# Redesigning a nanobody against a DUF732 domain-containing protein from Pleurocapsales

Target sequence: MVLRKKATTIKQVVAGIFSLLYLGVGVNNEVLAVALQNPGEFSLILKSEEDLYINAAYNYLVKEGKLTEANLIKKTPDNQIKVGKAYCSMLSAGKTLNEVVDRYRYHIHEMKIGESREKELINLNDALLASAITYLCPEFNPSN

Starting nanobody, numbered sequentially: EVQLVESGGGLVQAGGSLRLSCVASGITIGDFWMAWYRQPPGNERDWVATIFTDMTYYADSVKGRFTVSRDNAKNTLYLQMNSLEPEDTATYYCWDLPYDIWGQGTLVTVSS

Folding the sequences together gives this model.
């Protein structure tokens, strides 16, 4: 999951190729052939928004010392991707971020599962929502 | 308009089983938070079970006896209730997080 320091150099190489693609210059056979000759390095650059979403949520929780929550993401990543997409759907339906947060926190509290487990579930969903508006549905990120 | 409609309640003897349904209309349920709550006669509404994606959670009083599930093709949330006890007597409500709406409830009466 975590990219090593050498991935920074790969980013610089791909930035040049990426500029050509985003300026409307198609990926020609020569560019594709170079990318395929180094598939391990270039495959890291083509990660999906779902991979970015998962990695960001996981890394944030690890950095904050919330290892139980981070481990759940590692064990069930496809399920947590569904969670992020569900939050994006709520926002697309017109809910504000505060409404979404207030609703899941209220209902997790009503589950009366104990303070420790309640906090873990809130921490997990806070991280997932923050990562979703960064990588899955950035149009709802208030920083943009 | 968005509605949740519960059904499947009724009178059952202790030890029996019932399956409650909650049909959503005006929305397509997905992997969102949905829950069952119940209100025993003369008491506050209590949480029973929650489903969110493939994760399920249960109140201690129903663990091992109740199972929450959903069928997205039928736009329906279910509560399978086994080994029913008289203290399970309540009006059962379904709830959904995206719209924060409740159904009208379905009455379950468990006789001893």
């Amino acid at each position: 999951m975590v990219l090593r320091k050498k991935a920074t150099t790969i980013k610089q190489v791909v930035a040049g190729i990426f500029s050509l693609l985003y300026l409307g210059v198609g990926v020609n056979n020569e560019v594709l052939a170079v990318a395929l000759q180094n598939p391990g390095e270039f495959s890291l650059i083509l990660k999906s928004e779902e991979d970015l979403y998962i990695n960001a949520a996981y890394n944030y929780l690890v950095k904050e010392g919330k290892l139980t929550e981070a481990n759940l993401i590692k064990k069930t990543p496809d399920n947590q991707i569904k969670v992020g997409k569900a939050y994006c759907s709520m926002l697309s339906a017109g809910k504000t971020l505060n409404e979404v947060v207030d609703r899941y926190r209220y209902h997790i509290h009503e589950m009366k599962i104990g303070e420790s487990r309640e906090k873990e579930l809130i921490n997990l969903n806070d991280a997932l929502l923050a990562s979703a508006i960064t990588y899955l549905c950035p149009e709802f990120n208030p920083s943009n | 308009e968005v509605q949740l409609v519960e059904s499947g309640g009724g009178l059952v003897q202790a030890g029996g089983s019932l399956r409650l349904s909650c049909v959503a209309s005006g929305i397509t349920i997905g992997d969102f938070w949905m829950a069952w709550y119940r209100q025993p006669p003369g008491n506050e509404r209590d949480w029973v079970a929650t489903i969110f994606t493939d994760m399920t959670y249960y109140a201690d009083s129903v663990k091992g006896r109740f199972t929450v599930s959903r069928d997205n093709a039928k736009n329906t949330l279910y509560l399978q209730m086994n080994s029913l006890e008289p203290e399970d007597t309540a009006t059962y409500y379904c709830w959904d997080l995206p719209y924060d709406i409740w159904g009208q409830g379905t009455l379950v009466t468990v006789s001893s």

All structures are computed, and each change in binding reflects a model's assessment of the interface, not a measurement.

## Step 1: Met55His+Asp100Trp

The nanobody bearing Met55His+Asp100Trp is predicted to engage the target less tightly than the starting baseline. Neither version docks convincingly, so there are no reliable contacts to explain these CDR2 and CDR3 replacements. Both are dropped.

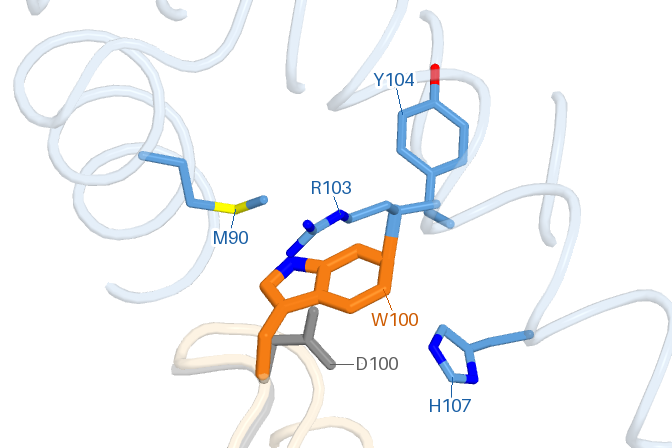
Asp100Trp near target Met90, Arg103, Tyr104 and His107, with the old binder overlaid on the new pose, the old side chain gray, the new orange and target residues blue. Dashes in these pictures mark polar contacts in a single prediction; a bond that most other predictions lack is treated as absent in the text.

## Step 2: Leu97Met+Asp100Glu

With Leu97Met+Asp100Glu, predicted binding rises sharply, and a credible pose appears. In CDR3, Met97 lies against target Arg103, Tyr104 and His107, and a backbone hydrogen bond links it to Arg103. Glu100 forms a salt bridge with that same arginine. A flexible hydrophobe and a longer acid plausibly suit this helix, though their contributions cannot be separated. This becomes the baseline.

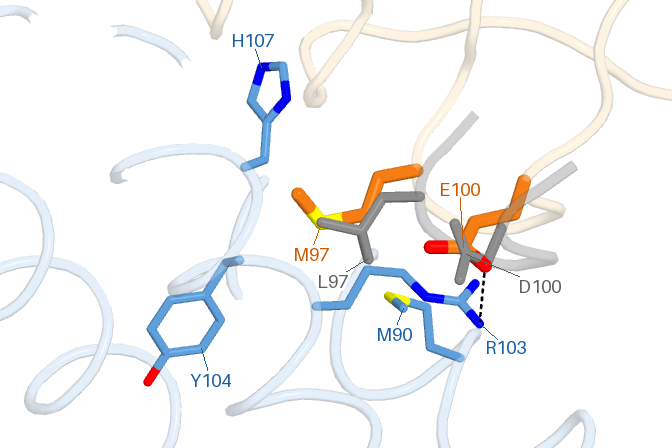
Leu97Met+Asp100Glu with target Met90, Arg103, Tyr104 and His107.

## Step 3: Phe32Gly+Tyr99Pro

Phe32Gly+Tyr99Pro weakens modelled binding. In CDR1, Phe32 covers target Val83, Ala86, Tyr87 and Met90, whereas glycine only grazes Met90. Pro99 loses the tyrosine's faint contact with target Arg103. The pose shifts, and binder Asp31 loses its salt bridge to target Lys82. Uncovering the hydrophobic patch is a likely cost, though proline may also contribute. The baseline stands.

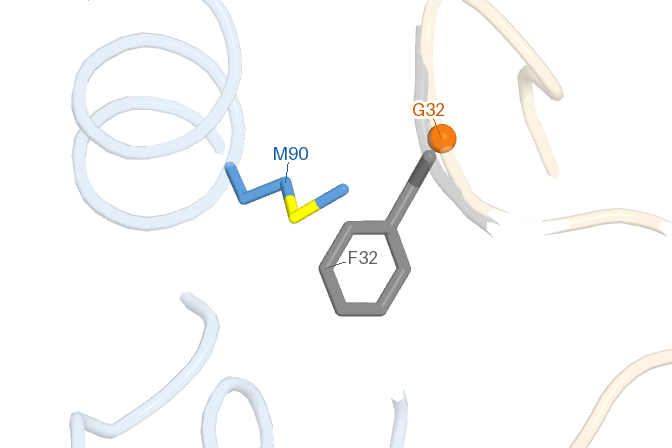
Phe32Gly with target Met90, the old binder overlaid on the new pose.

## Step 4: Phe32Tyr+Tyr57Phe

As for Phe32Tyr+Tyr57Phe, the model has it binding more loosely. Tyr32 keeps only target Ala86 from the phenylalanine's patch, perhaps because its hydroxyl is awkward there. In CDR2, Phe57 retains target Met111 and Leu121 but gives up Ile113 and Arg117. Both sites lose packing, so either could be responsible, and neither replacement is kept.

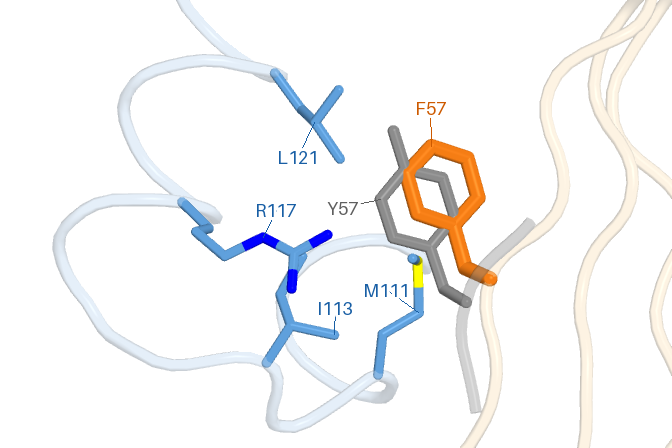
Tyr57Phe with target Met111, Ile113, Arg117 and Leu121.

## Step 5: Thr53Asn+Met97Phe

Next comes Thr53Asn+Met97Phe, which badly hurts predicted binding. In the baseline, CDR2's Thr53 rests on target Asn79 and Met97 on Arg103, Tyr104 and His107. The variant has no dependable pose, so its contacts cannot tell us which replacement does the damage. Both are discarded.

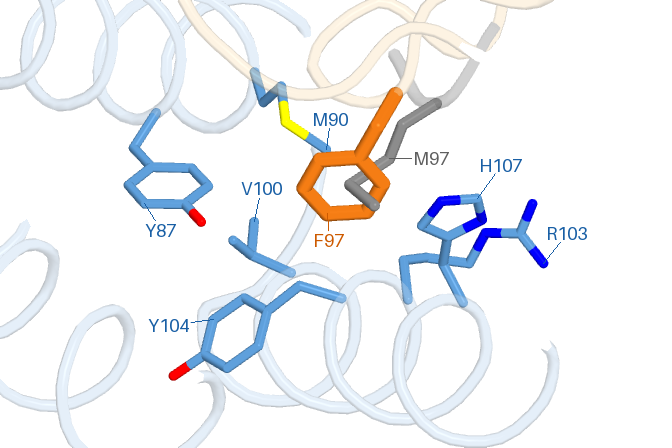
Met97Phe with target Tyr87, Met90, Arg103, Tyr104 and His107.

## Step 6: Asp31His+Phe52Tyr

The design carrying Asp31His+Phe52Tyr is predicted to hold the target more tightly than the baseline. His31 gives up the salt bridge to target Lys82 but still leans on it, and adds packing and a hydrogen bond with Asn79. In CDR2, Tyr52 preserves the ring's contact with target Val83 and gains a hydrogen bond to Asn125. Pairing with these amides while keeping the packing may explain the gain. Both go forward.

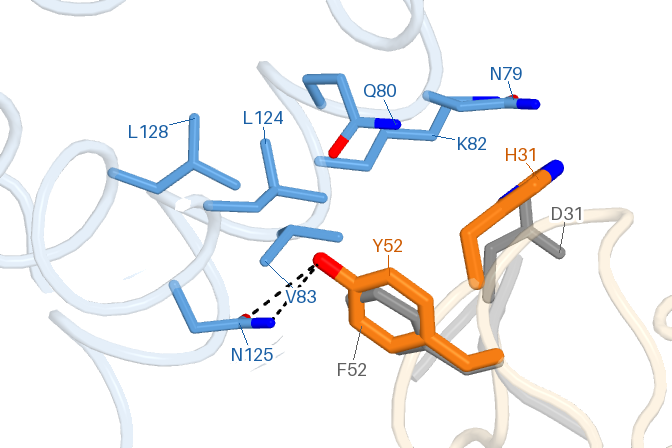
Asp31His+Phe52Tyr with target Asn79, Lys82, Val83 and Asn125.

## Step 7: Phe32Ile+Tyr57Phe

On making Phe32Ile+Tyr57Phe, computed binding rises. Ile32 keeps target Val83 but trades Ala86, Tyr87 and Met90 for Asn79 and Lys82. Phe57 covers the same target Met111, Ile113 and Leu121 as the tyrosine, suggesting that this greasy surface needs no hydroxyl. Elsewhere, binder Trp33 gains packing but loses a hydrogen bond, and His31 loses its bond to target Asn79. This mixed exchange does not clearly explain the improvement. The pair enters the baseline.

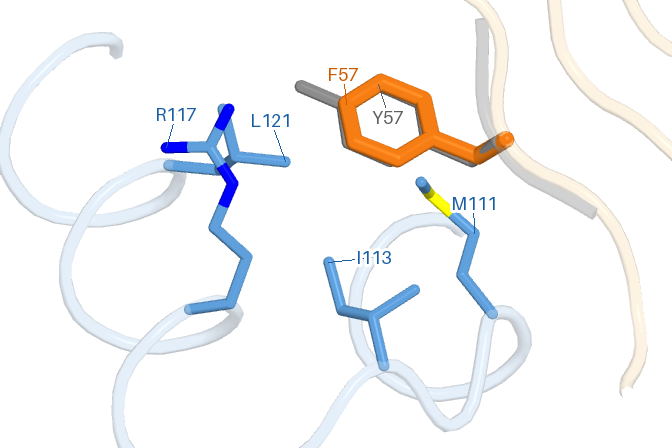
Tyr57Phe with target Met111, Ile113, Arg117 and Leu121.

## Step 8: Asp96Tyr+Met97Glu

Asp96Tyr+Met97Glu greatly weakens predicted binding, leaving no trustworthy pose. In the baseline, both CDR3 residues make backbone hydrogen bonds with target Arg103, and Met97 also packs against Met90, Arg103 and Tyr104. Burying a carboxylate there is probably costly, but the bulky Tyr96 could equally disturb the loop. Neither is retained.

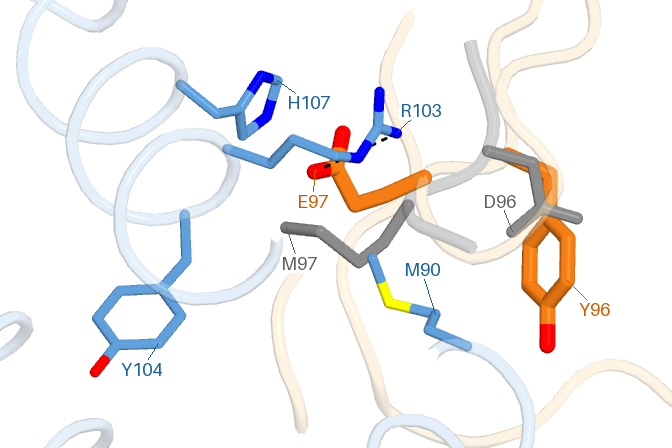
Asp96Tyr+Met97Glu with target Met90, Arg103, Tyr104 and His107.

## Step 9: Met97Phe+Glu100Asp

In the case of Met97Phe+Glu100Asp, the predicted grip is looser. Phe97 keeps the methionine's packing partners and adds target Tyr87, but loses the backbone hydrogen bond to Arg103. Glu100 forms salt bridges with target Lys95 and Arg103, while the shorter Asp100 reaches only Arg103. Binder Trp47, Thr50 and Trp95 also lose contacts, so the rigid ring may seat the nanobody less well. The baseline is unchanged.

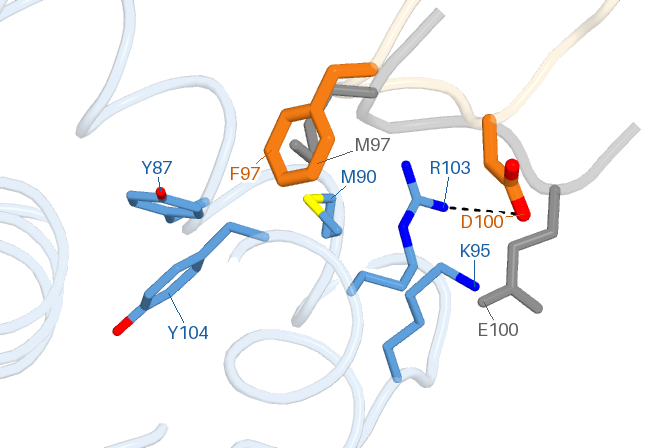
Met97Phe+Glu100Asp with target Tyr87, Met90, Lys95, Arg103 and Tyr104.

## Step 10: Trp33Tyr+Tyr99Pro

Consider Trp33Tyr+Tyr99Pro, which hurts modelled binding. In CDR1, Tyr33 stays against target Tyr104 and His107 and hydrogen bonds to Tyr87 and Asn125, but lacks the tryptophan's packing on Ile108 and Asn125. Pro99 loses a backbone hydrogen bond to target Arg103, as does binder Asp96. The smaller ring, a constrained CDR3, or both may be at fault. The pair is set aside.

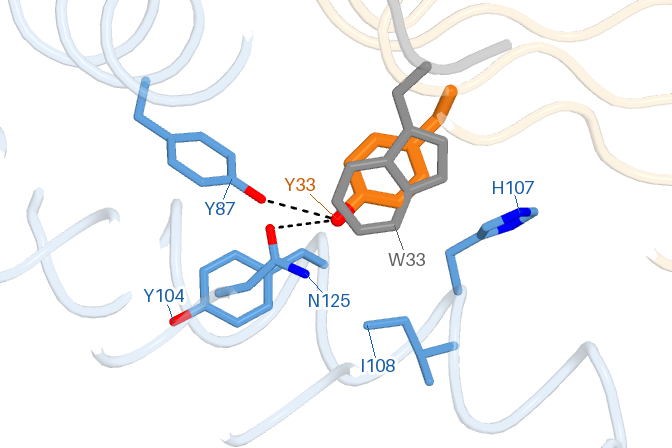
Trp33Tyr with target Tyr87, Tyr104, His107, Ile108 and Asn125.

## Step 11: Thr53Asn+Pro98Lys

The nanobody with Thr53Asn+Pro98Lys is expected to engage the target far less tightly than the baseline. Asn53 touches target Asn79 just as threonine does. In CDR3, Lys98 keeps the proline's contact with target Met90 and adds a hydrogen bond to Ser89 and a backbone one to Arg103. These contacts do not explain the fall. Positive charge near the arginine may be unfavorable, but Asn53 has now appeared in both this steep decline and step 5. Neither stays.

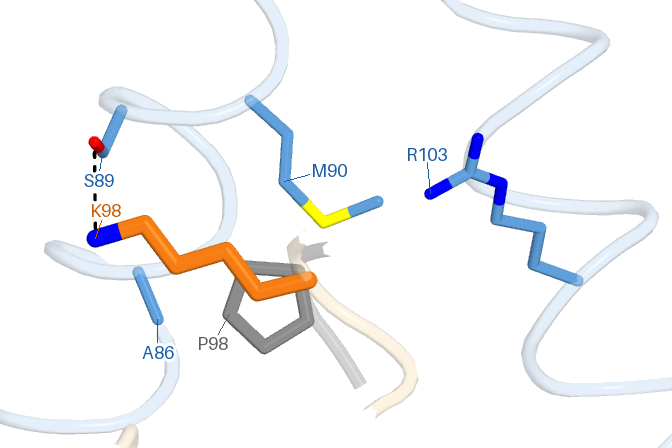
Pro98Lys with target Ala86, Ser89, Met90 and Arg103.

## Step 12: Pro98Gln

With Pro98Gln alone, binding rises in the model. Where proline packs only on target Met90, glutamine also covers Ala86 and hydrogen bonds to Ser89. Binder Trp33 regains a hydrogen bond to target Tyr87. Since Lys98 also reaches Ser89, that bond alone guarantees nothing; making it with a neutral side chain may be the advantage. Gln98 joins the baseline.

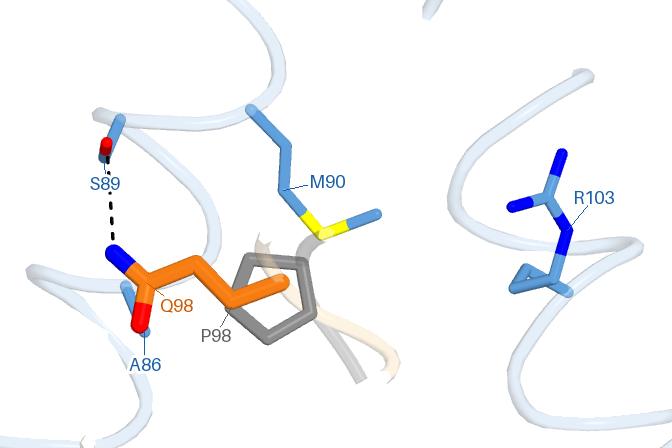
Pro98Gln with target Ala86, Ser89, Met90 and Arg103.

## Step 13: Asp54Met

Asp54Met weakens predicted binding severely. Both side chains at this CDR2 position merely brush target Thr76 and Asn79, so the contacts offer no explanation. Aspartate may help shape the loop or suit its polar surroundings, and it stays.

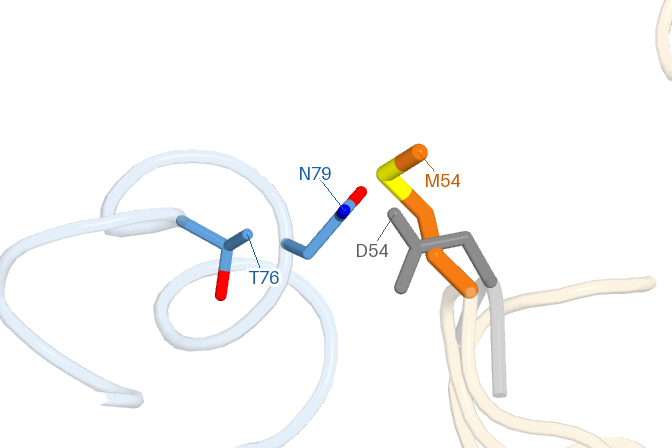
Asp54Met with target Thr76 and Asn79.

## Step 14: Ile32Phe

For Ile32Phe, the prediction is tighter binding. Ile32 by now sits on target Val83, Ala86 and Tyr87; phenylalanine keeps these and extends to Met90, probably filling the patch better. The restored ring is carried forward. This also suggests that the gain in step 7 came from Phe57, although the surrounding design has since changed.

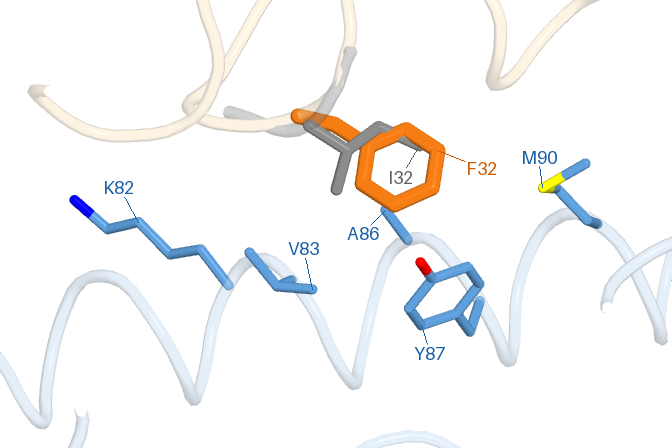
Ile32Phe with target Val83, Ala86, Tyr87 and Met90.

## Step 15: His31Asp+Glu100Asp

Finally, His31Asp+Glu100Asp leaves predicted binding about the same. Asp31 exchanges the histidine's contacts with target Asn79 for a salt bridge to Lys82. Asp100 keeps the bridge to target Arg103 but loses Lys95. Either both replacements are tolerated or their effects cancel. The baseline stays.

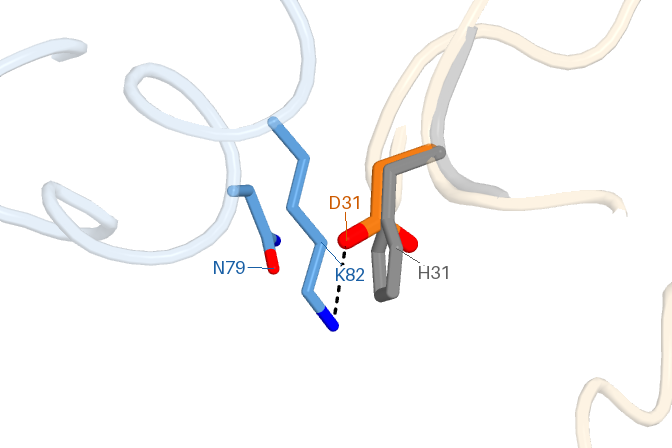
His31Asp with target Asn79 and Lys82.

## What this target wants from a binder

The best design is that of step 14, with a confidently modelled interface and far stronger predicted binding than the start. It carries Asp31His+Phe52Tyr+Tyr57Phe+Leu97Met+Pro98Gln+Asp100Glu.

Final sequence: EVQLVESGGGLVQAGGSLRLSCVASGITIGHFWMAWYRQPPGNERDWVATIYTDMTFYADSVKGRFTVSRDNAKNTLYLQMNSLEPEDTATYYCWDMQYEIWGQGTLVTVSS

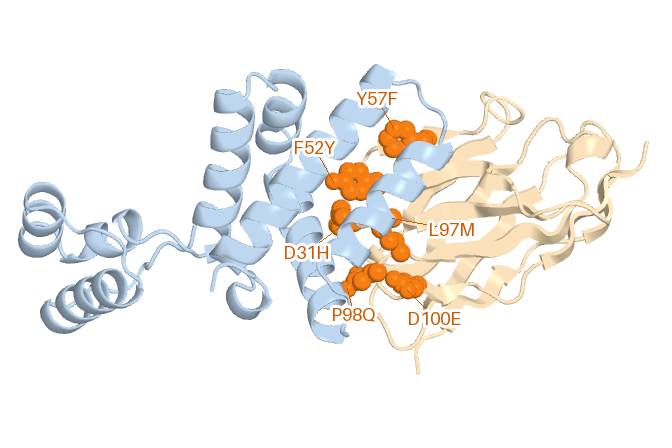
The final complex, with the target pale blue, the binder pale orange and side chains that differ from the start as orange spheres.

The predictions favor hydrophobic cover across the target's largely helical face: binder Phe32 on Val83, Ala86, Tyr87 and Met90; Trp33 on His107, Ile108 and Met111; Phe57 on Met111, Ile113 and Leu121; and flexible Met97 on Arg103, Tyr104 and His107. The unaltered framework residues Tyr37 and Trp47 add contacts around target Glu110.

Around that core, they favor polar partners: binder Gln98 for target Ser89, Tyr52 for Asn125, and an acid at 100 for Arg103. Binder position 31 appears to accept histidine or aspartate. Asp54 is worth keeping, and hydrogen bonds to target Asn79 in the final model.

In single replacements, the model disfavors methionine at binder position 54 and prefers phenylalanine to isoleucine at 32. Glycine or tyrosine at 32, Tyr33, Asn53, Tyr96, phenylalanine or glutamate at 97, Lys98, Pro99, His55 and Trp100 also seem best avoided, though each was tested only alongside another change.